# Supplementary Note: Sequence Changes in a Nanobody Against a Streptomyces DUF6197 Family Protein

The target was a DUF6197 family protein from Streptomyces, possibly one domain of it: MPSTHRVLRRMATVINTHGLHRGEQFAAHGPTDALDICAIAYIVAEDRPAPAVFFNDEVASFELIEASDRAMAAIRAISAALDTEPCDTNGGPDYIEHVSNWAATPPIGATEPPTTSEVIGRILRAADSIARDHTLPPHHHAA
The starting binder was a nanobody (VHH): QVQLQESGGGLVQPGGSLRLSCAASGTIIRSSFMGWYRQAPGKERELVASISGRGYKQYAESVEGRFTISRDNVKNTLYLQMNSLKPEDTAMYYCRDLRRDSWGQGTQVTVSS

Computed backbone of the complex, before any changes:
Amino acid sequence: MPSTHRVLRRMATVINTHGLHRGEQFAAHGPTDALDICAIAYIVAEDRPAPAVFFNDEVASFELIEASDRAMAAIRAISAALDTEPCDTNGGPDYIEHVSNWAATPPIGATEPPTTSEVIGRILRAADSIARDHTLPPHHHAA
Amino acid sequence: QVQLQESGGGLVQPGGSLRLSCAASGTIIRSSFMGWYRQAPGKERELVASISGRGYKQYAESVEGRFTISRDNVKNTLYLQMNSLKPEDTAMYYCRDLRRDSWGQGTQVTVSS
């Protein structure tokens, strides 16, 4: 199973190569193969091509991404690195909406979304933070 | 094609209230990430309130507690309720579909004695 920090690093590579989809849905047909950031988390975590629902069915897409523990671990890691908090719905925090809207829309006080470079940088910092936490030895408290 | 039409601006005394409306076509307000911007003379546009597709609301510090963003899904309309208005709230107000990068034409709000 790929670890969360490796999923995040692969996401950064995909974004650098293909860009980000920022419009409606999780994908659009067009001159690039850009996907929404959470769609990228899914395809990297599950090692599969983008499913058709990403182009035309937001509800089914949310459900598909939420069903992937590996994609959601990456999405939650990004969500935890943001300056804002996720929306709390009846089912708990909406991490997909939080990360997707952060990458695609302007924050309070701005007119433009974060740049692709800014998104990549945040993802890589989250990956580095997760990697450092996983390197702590399990026996450092030996009595 | 997304079309957004603002209304409800006007002249109001300090401490007064206005409700701005943004009627939408070509997009579904219920699921869209929508925002209200304002532009005062000589300043850049600033996002003062937003509402996500799932209903999460955010406000600039300068308006928090006084302004409320909401939507009516039956009328496909976004609202900004503005209470306790101050002269510094004087601006042209715009609605925007933040994912589709679509803007309305604006409605003027003027707060003066």
């Amino acid at each position: 199973m790929p670890s969360t920090h490796r999923v995040l690093r692969r996401m950064a590579t995909v974004i650098n190569t293909h860009g980000l989809h920022r419009g409606e849905q999780f994908a659009a047909h067009g001159p690039t193969d850009a996907l929404d950031i959470c769609a990228i988390a899914y395809i990297v975590a599950e090692d599969r091509p983008a499913p058709a629902v990403f182009f035309n069915d937001e509800v089914a897409s949310f459900e598909l991404i939420e069903a992937s523990d590996r994609a959601m671990a990456a999405i939650r890691a990004i969500s935890a690195a943001l300056d804002t908090e996720p929306c709390d719905t009846n089912g708990g925090p909406d991490y997909i909406e939080h990360v997707s809207n952060w990458a695609a829309t302007p924050p309070i006080g701005a007119t433009e979304p974060p740049t692709t470079s800014e998104v990549i940088g945040r993802i890589l910092r989250a990956a580095d933070s997760i990697a450092r936490d996983h390197t702590l030895p399990p026996h450092h408290h030996a009595a | 094609q997304v079309q957004l039409q603002e209304s409800g601006g006007g002249l109001v005394q300090p401490g007064g209230s206005l409700r701005l409306s943004c009627a939408a076509s070509g997009t579904i307000i219920r699921s869209s990430f929508m925002g209200w911007y304002r532009q005062a003379p000589g300043k850049e546009r600033e996002l003062v309130a937003s509402i996500s597709g799932r209903g999460y609301k955010q406000y600039a510090e300068s308006v928090e507690g006084r302004f409320t963003i909401s939507r009516d899904n039956v009328k496909n309309t976004l609202y900004l309720q503005m209470n306790s208005l101050k002269p510094e709230d004087t601006a042209m107000y715009y609605c925007r579909d933040l994912r589709r990068d679509s803007w309305g034409q604006g409605t003027q709000v003027t707060v003066s004695s």

All structures and outcomes below were computed: each outcome is a predicted change in binding, and none was measured. Residues are numbered sequentially along each chain as shown.

## 1. F33M + S52R + R99K

F33M + S52R + R99K, applied to this binder, was predicted to yield a looser binder of the target. In the starting design, F33 (CDR1) packed against target N101 and T105, and S52 (CDR2) hydrogen-bonded to target E97. R99 (CDR3) did the most: it bonded to the backbone of target R22 and G23 and to S100 and N101, paired with D36, and packed on A104 and T105. None of the three new side chains was placed with confidence. Losing R99's broad set of polar contacts may have contributed, but the changes came together and their effects cannot be separated. The starting design remained the current lead.

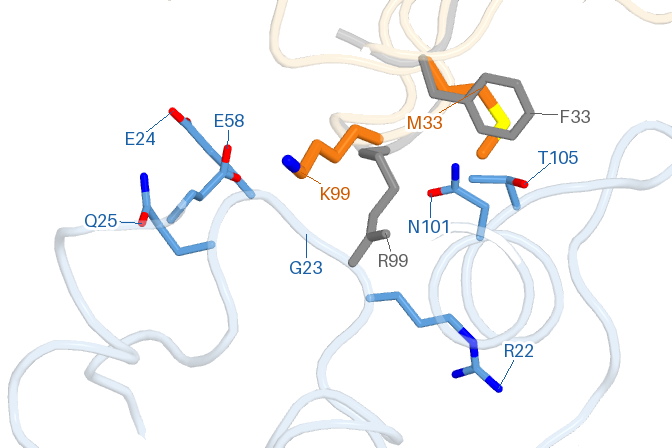
Close-up of F33M and R99K laid onto the earlier design's pose, with the old side chains in gray, the new ones in orange and target residues, including R22, G23, N101 and T105, in blue. Each close-up shows one of several predicted models, with close polar atoms joined by dashes; only those that persist from model to model count as bonds in the text.

## 2. Y56G

Introduce Y56G and what you get is a predicted improvement in binding. Y56 sat in CDR2, where its aromatic ring packed against target C87. Glycine has no side chain, and G56 kept only marginal contact with target C87 and T89. The contacts therefore show a loss, not a gain, and do not explain the result. One inference is that the tyrosine ring was not well suited to this spot and that its packing on C87 was worth little. The variant became the current lead, and Y56G was carried forward.

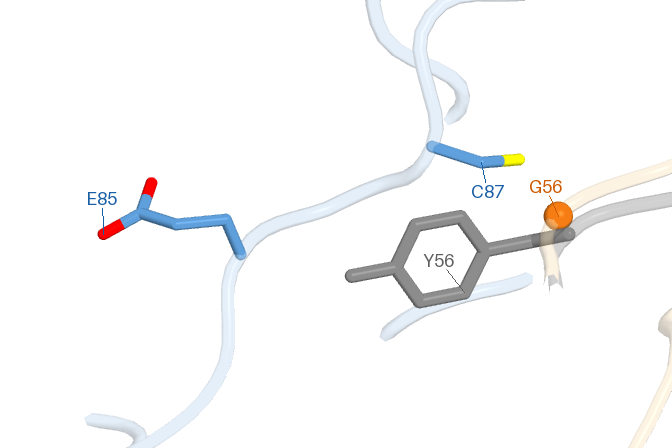
Close-up of Y56G, with target E85 and C87 drawn.

## 3. L98Y

Record for L98Y. Predicted outcome: large loss of affinity. L98, in CDR3, packed its nonpolar side chain on target T105. Tyrosine is larger, aromatic and carries a polar hydroxyl, and Y98 was not modelled in any reliable position. The likely reason is that a compact nonpolar side chain suited this contact better than a bulky ring, though without a dependable pose this remains tentative. The current lead stayed as it was, with L98 retained.

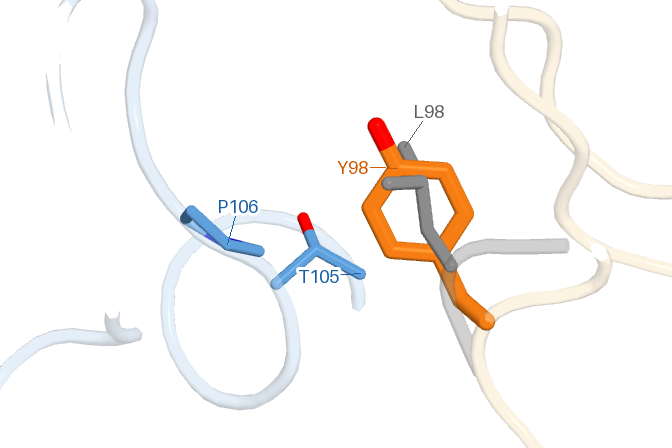
Close-up of L98Y, with target T105 and P106 drawn.

## 4. R54K

When R54K was applied, contact with the target was predicted to persist at about the same strength. R54 (CDR2) formed a salt bridge with target D94, packed on F62, T89, D94 and E97, and hydrogen-bonded to E97 through its own backbone. K54 kept the salt bridge, the backbone bond and the packing on E97, but lost the packing on F62, T89 and D94. Elsewhere, binder R45 and R96 gained hydrogen bonds involving the backbone of target T111. Lysine preserves the positive charge, which probably mattered most beside these acidic residues. The variant was no better than the current lead, so R54 was kept.

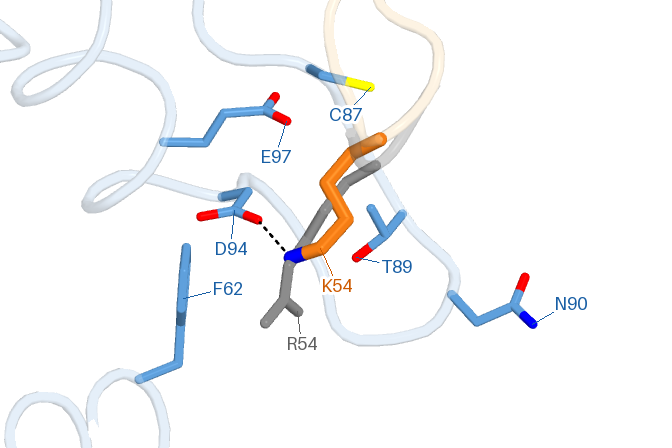
Close-up of R54K, with target F62, T89, D94 and E97 among the residues drawn.

## 5. R99I

R99I, applied to this binder, yielded what was predicted to be a far looser binder of the target. In the current lead, R99 still held the whole network described in the first trial: backbone bonds to target R22 and G23, bonds to S100 and N101, and the salt bridge with D36. Isoleucine has neither charge nor hydrogen-bonding groups in its side chain, so it could replace none of these polar contacts, and I99 was not confidently placed. That loss is the probable reason for the decline. R99 was retained.

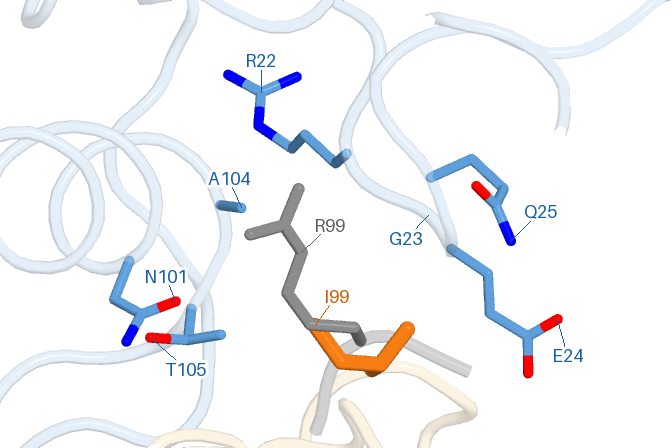
Close-up of R99I, with target R22, G23, N101 and T105 among the residues drawn.

## 6. R99K

Introduce R99K and what you get is a predicted decline in binding. This was one of the first trial's changes, now tested alone. Lysine kept the positive charge of R99, yet of all the arginine's contacts only the packing on target T105 remained. The hydrogen bonds to target R22, G23, S100 and N101 and the salt bridge with D36 were all absent. Charge alone therefore seemed insufficient: arginine has more hydrogen-bonding groups than lysine, and this site appeared to use them. The current lead did not change.

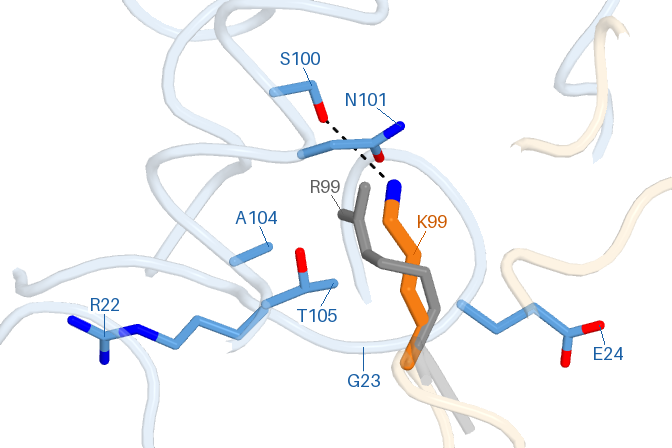
Close-up of R99K, with target R22, G23, S100 and N101 among the residues drawn.

## 7. R54L

Record for R54L. Predicted outcome: large loss of affinity. The change returned to the CDR2 position where lysine had been tolerated. R54 paired with target D94 and packed on F62, T89 and E97. Leucine is nonpolar and cannot form a salt bridge, and the model gave L54 no trustworthy placement. Together with the lysine result, this suggests that a positive charge was needed next to target D94 and E97. R54 stayed in the current lead.

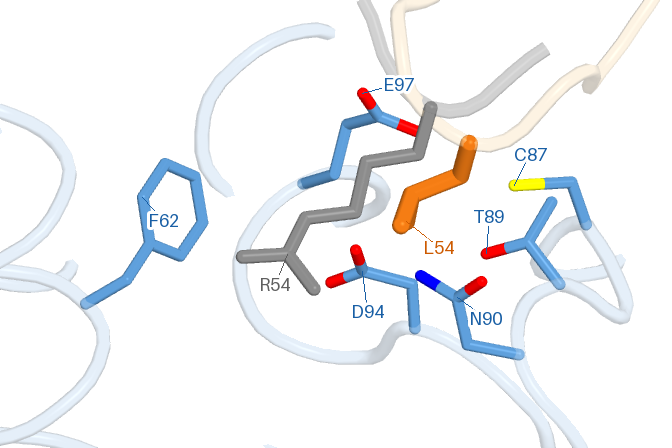
Close-up of R54L laid onto the earlier design's pose, with target F62, T89, D94 and E97 among the residues drawn.

## 8. R54N + G55Q + R100Y

When R54N + G55Q + R100Y was applied, contact with the target was predicted to weaken greatly. Two of the changes removed positive charge. R54 (CDR2) paired with target D94, and R100 (CDR3) packed on target E24 and formed a salt bridge with it. G55, also in CDR2, made only slight contact with target T89. All three replacements lacked a confident position. Losing two positive charges that faced acidic target residues is a reasonable explanation, but the trial does not show how much each change contributed. None was carried forward.

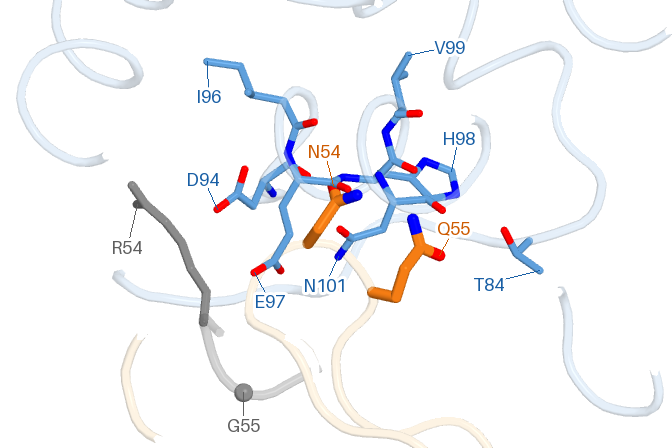
Close-up of R54N and G55Q laid onto the earlier design's pose, with target D94, E97 and N101 among the residues drawn.

## 9. G56L

G56L, applied to this binder, yielded a predicted equivalent of the current lead. G56 lay close to target C87 and T89 with little real contact. L56 packed on C87, and neighboring R54 also gained packing there, while S52 lost its packing on target E97. The gain and the loss may have offset each other. Nonpolar packing on C87 was therefore possible here but brought no predicted advantage over glycine. G56 was kept.

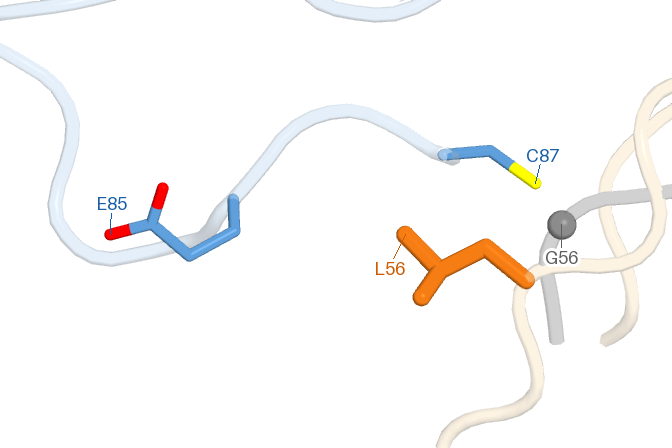
Close-up of G56L, with target E85 and C87 drawn.

## 10. R99V

Introduce R99V and what you get is a large predicted decline in binding. Valine, like isoleucine, is nonpolar and branched, and it is shorter still. It could not replace R99's hydrogen bonds to target R22, G23, S100 and N101 or its salt bridge with D36, and V99 had no dependable pose. The missing polar contacts again offer the simplest explanation. The current lead kept R99.

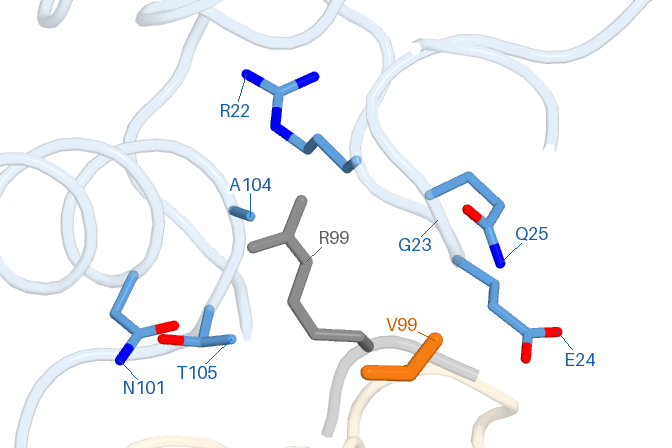
Close-up of R99V, with target R22, G23, N101 and A104 among the residues drawn.

## 11. S52E + R54T + R99Y

Record for S52E + R54T + R99Y. Predicted outcome: large loss of affinity. S52 hydrogen-bonded to target E97, so S52E put a negative charge near an acidic residue. R54T removed the partner of target D94, and R99Y removed the arginine that held R22, G23, S100 and N101. None of the new side chains was positioned reliably. The overall shift away from positive charge probably suited this acidic surface poorly, although the three effects cannot be told apart. The current lead was unchanged.

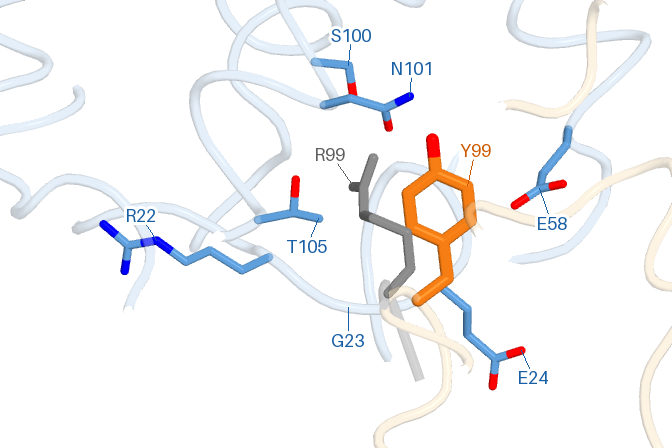
Close-up of R99Y laid onto the earlier design's pose, with target R22, G23, S100 and N101 among the residues drawn.

## 12. F33E

When F33E was applied, contact with the target was predicted to weaken greatly. F33, in CDR1, packed its aromatic ring on target N101 and T105. Glutamate is charged and offers far less nonpolar surface, and E33 was not confidently placed. A charged side chain was probably a poor substitute in a role that depended on packing. F33 remained in the current lead.

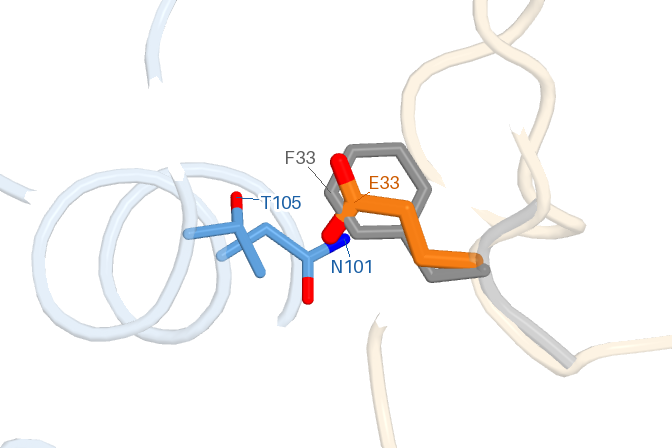
Close-up of F33E laid onto the earlier design's pose, with target N101 and T105 drawn.

## 13. R99L

R99L, applied to this binder, yielded what was predicted to be a far looser binder of the target. Leucine is nonpolar, so the hydrogen bonds to target R22, G23, S100 and N101 and the salt bridge with D36 had no replacement. L99 also lacked a reliable pose. The result fits the inference drawn from isoleucine and valine: nonpolar bulk did not compensate for arginine's polar contacts. R99 was retained.

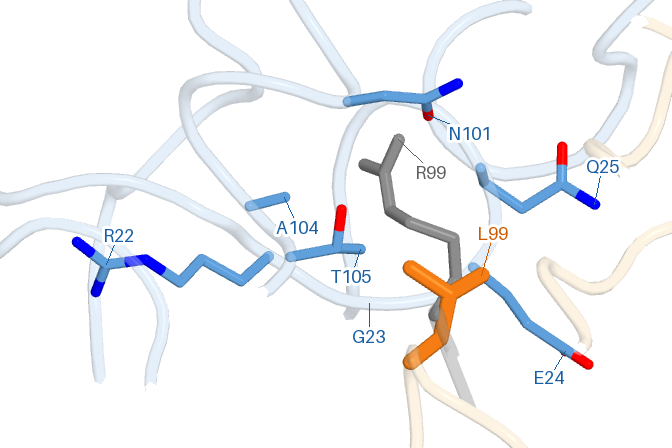
Close-up of R99L, with target R22, G23, N101 and A104 among the residues drawn.

## 14. D101N

Introduce D101N and what you get is a predicted improvement in binding. This CDR3 residue had no steady contact with the target, either as aspartate or as asparagine. The differences appeared elsewhere: R99 gained packing on target Q25 and a bond to the backbone of S100, but lost packing on A104, and S52 lost packing on E97. These mixed shifts do not clearly explain the gain. Removing a negative charge from a binder that faces several acidic residues may have helped. The variant became the current lead, now carrying Y56G and D101N.

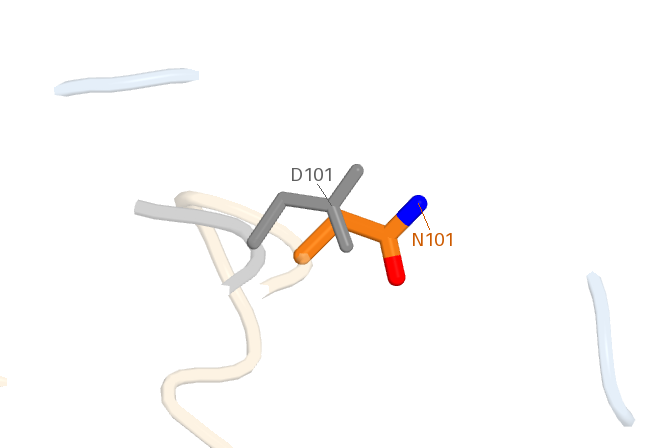
Close-up of D101N, with no target residue close enough to be drawn.

## 15. S52I

Record for S52I. Predicted outcome: gain of affinity. S52 (CDR2) had hydrogen-bonded to target E97. I52 gave up that bond and packed instead on target C87, D94 and E97. The binder's pose also shifted: Y37 and R45 gained packing on I108, and Q58 gained a bond to the backbone of E85, while F33 lost T105, L47 lost I108 and R54 lost T89. Isoleucine's larger nonpolar surface may have favored packing, though the shift makes its own share uncertain. S52I joined the current lead.

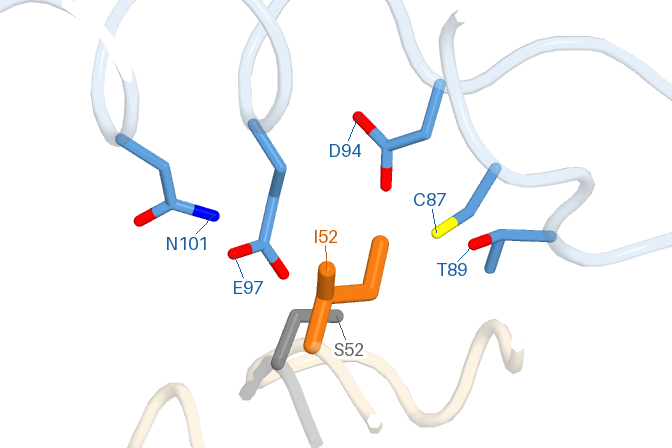
Close-up of S52I, with target C87, D94 and E97 among the residues drawn.

## 16. G53S + K57T + R100K

When G53S + K57T + R100K was applied, contact with the target was predicted to strengthen. The listed contacts at these positions did not change. S53 (CDR2) kept the backbone hydrogen bond to target E97, T57 (CDR2) stayed only marginally near C87 and D88, and K100 (CDR3) kept the salt bridge with E24. Lysine's positive charge accounts for that last contact, but nothing here explains the gain, and no single change can be credited. All three were carried forward.

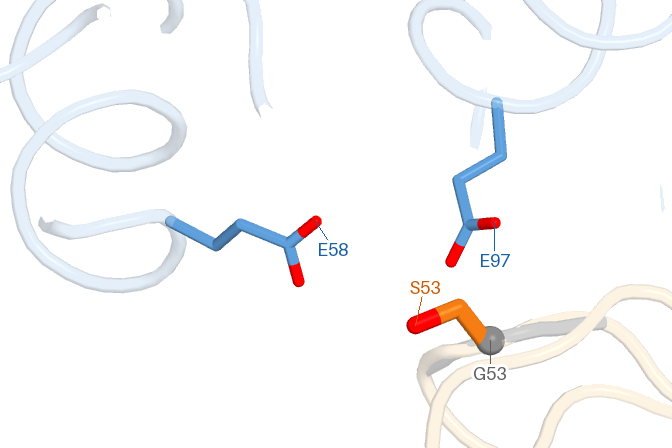
Close-up of G53S, with target E58 and E97 drawn.

## Final design and what this target wants

The last variant was the overall best, predicted to bind far better than the starting design. It carried S52I, G53S, Y56G, K57T, R100K and D101N: QVQLQESGGGLVQPGGSLRLSCAASGTIIRSSFMGWYRQAPGKERELVASIISRGGTQYAESVEGRFTISRDNVKNTLYLQMNSLKPEDTAMYYCRDLRKNSWGQGTQVTVSS

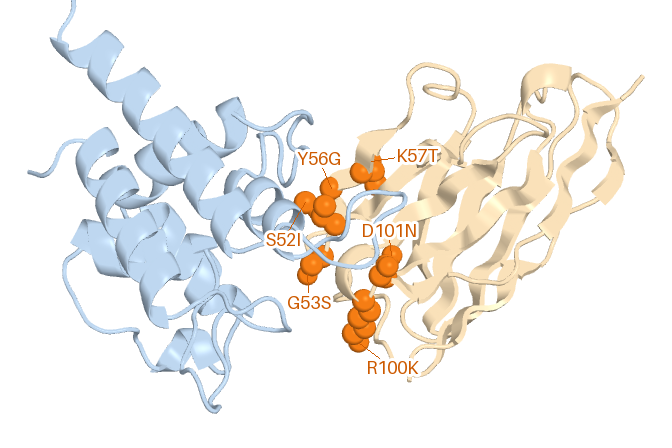
The whole final complex, with the target in pale blue, the binder in pale orange and the side chains that differ from the start shown as orange spheres.

The predictions favor positive charge against this target's acidic residues. Position 99 wants arginine specifically: lysine alone was worse, and isoleucine, valine and leucine were far worse. Position 54 wants a positive side chain near target D94 and E97; lysine matched arginine, while leucine failed badly. At position 100, arginine and lysine both paired with E24, but neither was tested alone.

Nonpolar contacts complete the interface. Phenylalanine is favored over glutamate at position 33, and leucine over tyrosine at position 98. Isoleucine is favored over serine at position 52, with some doubt because the pose moved. Position 56 does not need tyrosine, since glycine was better and leucine equaled glycine. Asparagine is favored over aspartate at position 101, and in the final model it packed on P106 and bonded to the backbone of A110.

The predictions advise against removing the arginine at 99 or the positive charge at 54, and against placing a negative charge at 33. The benefit of G53S, K57T and R100K belongs to the set until each is tested alone.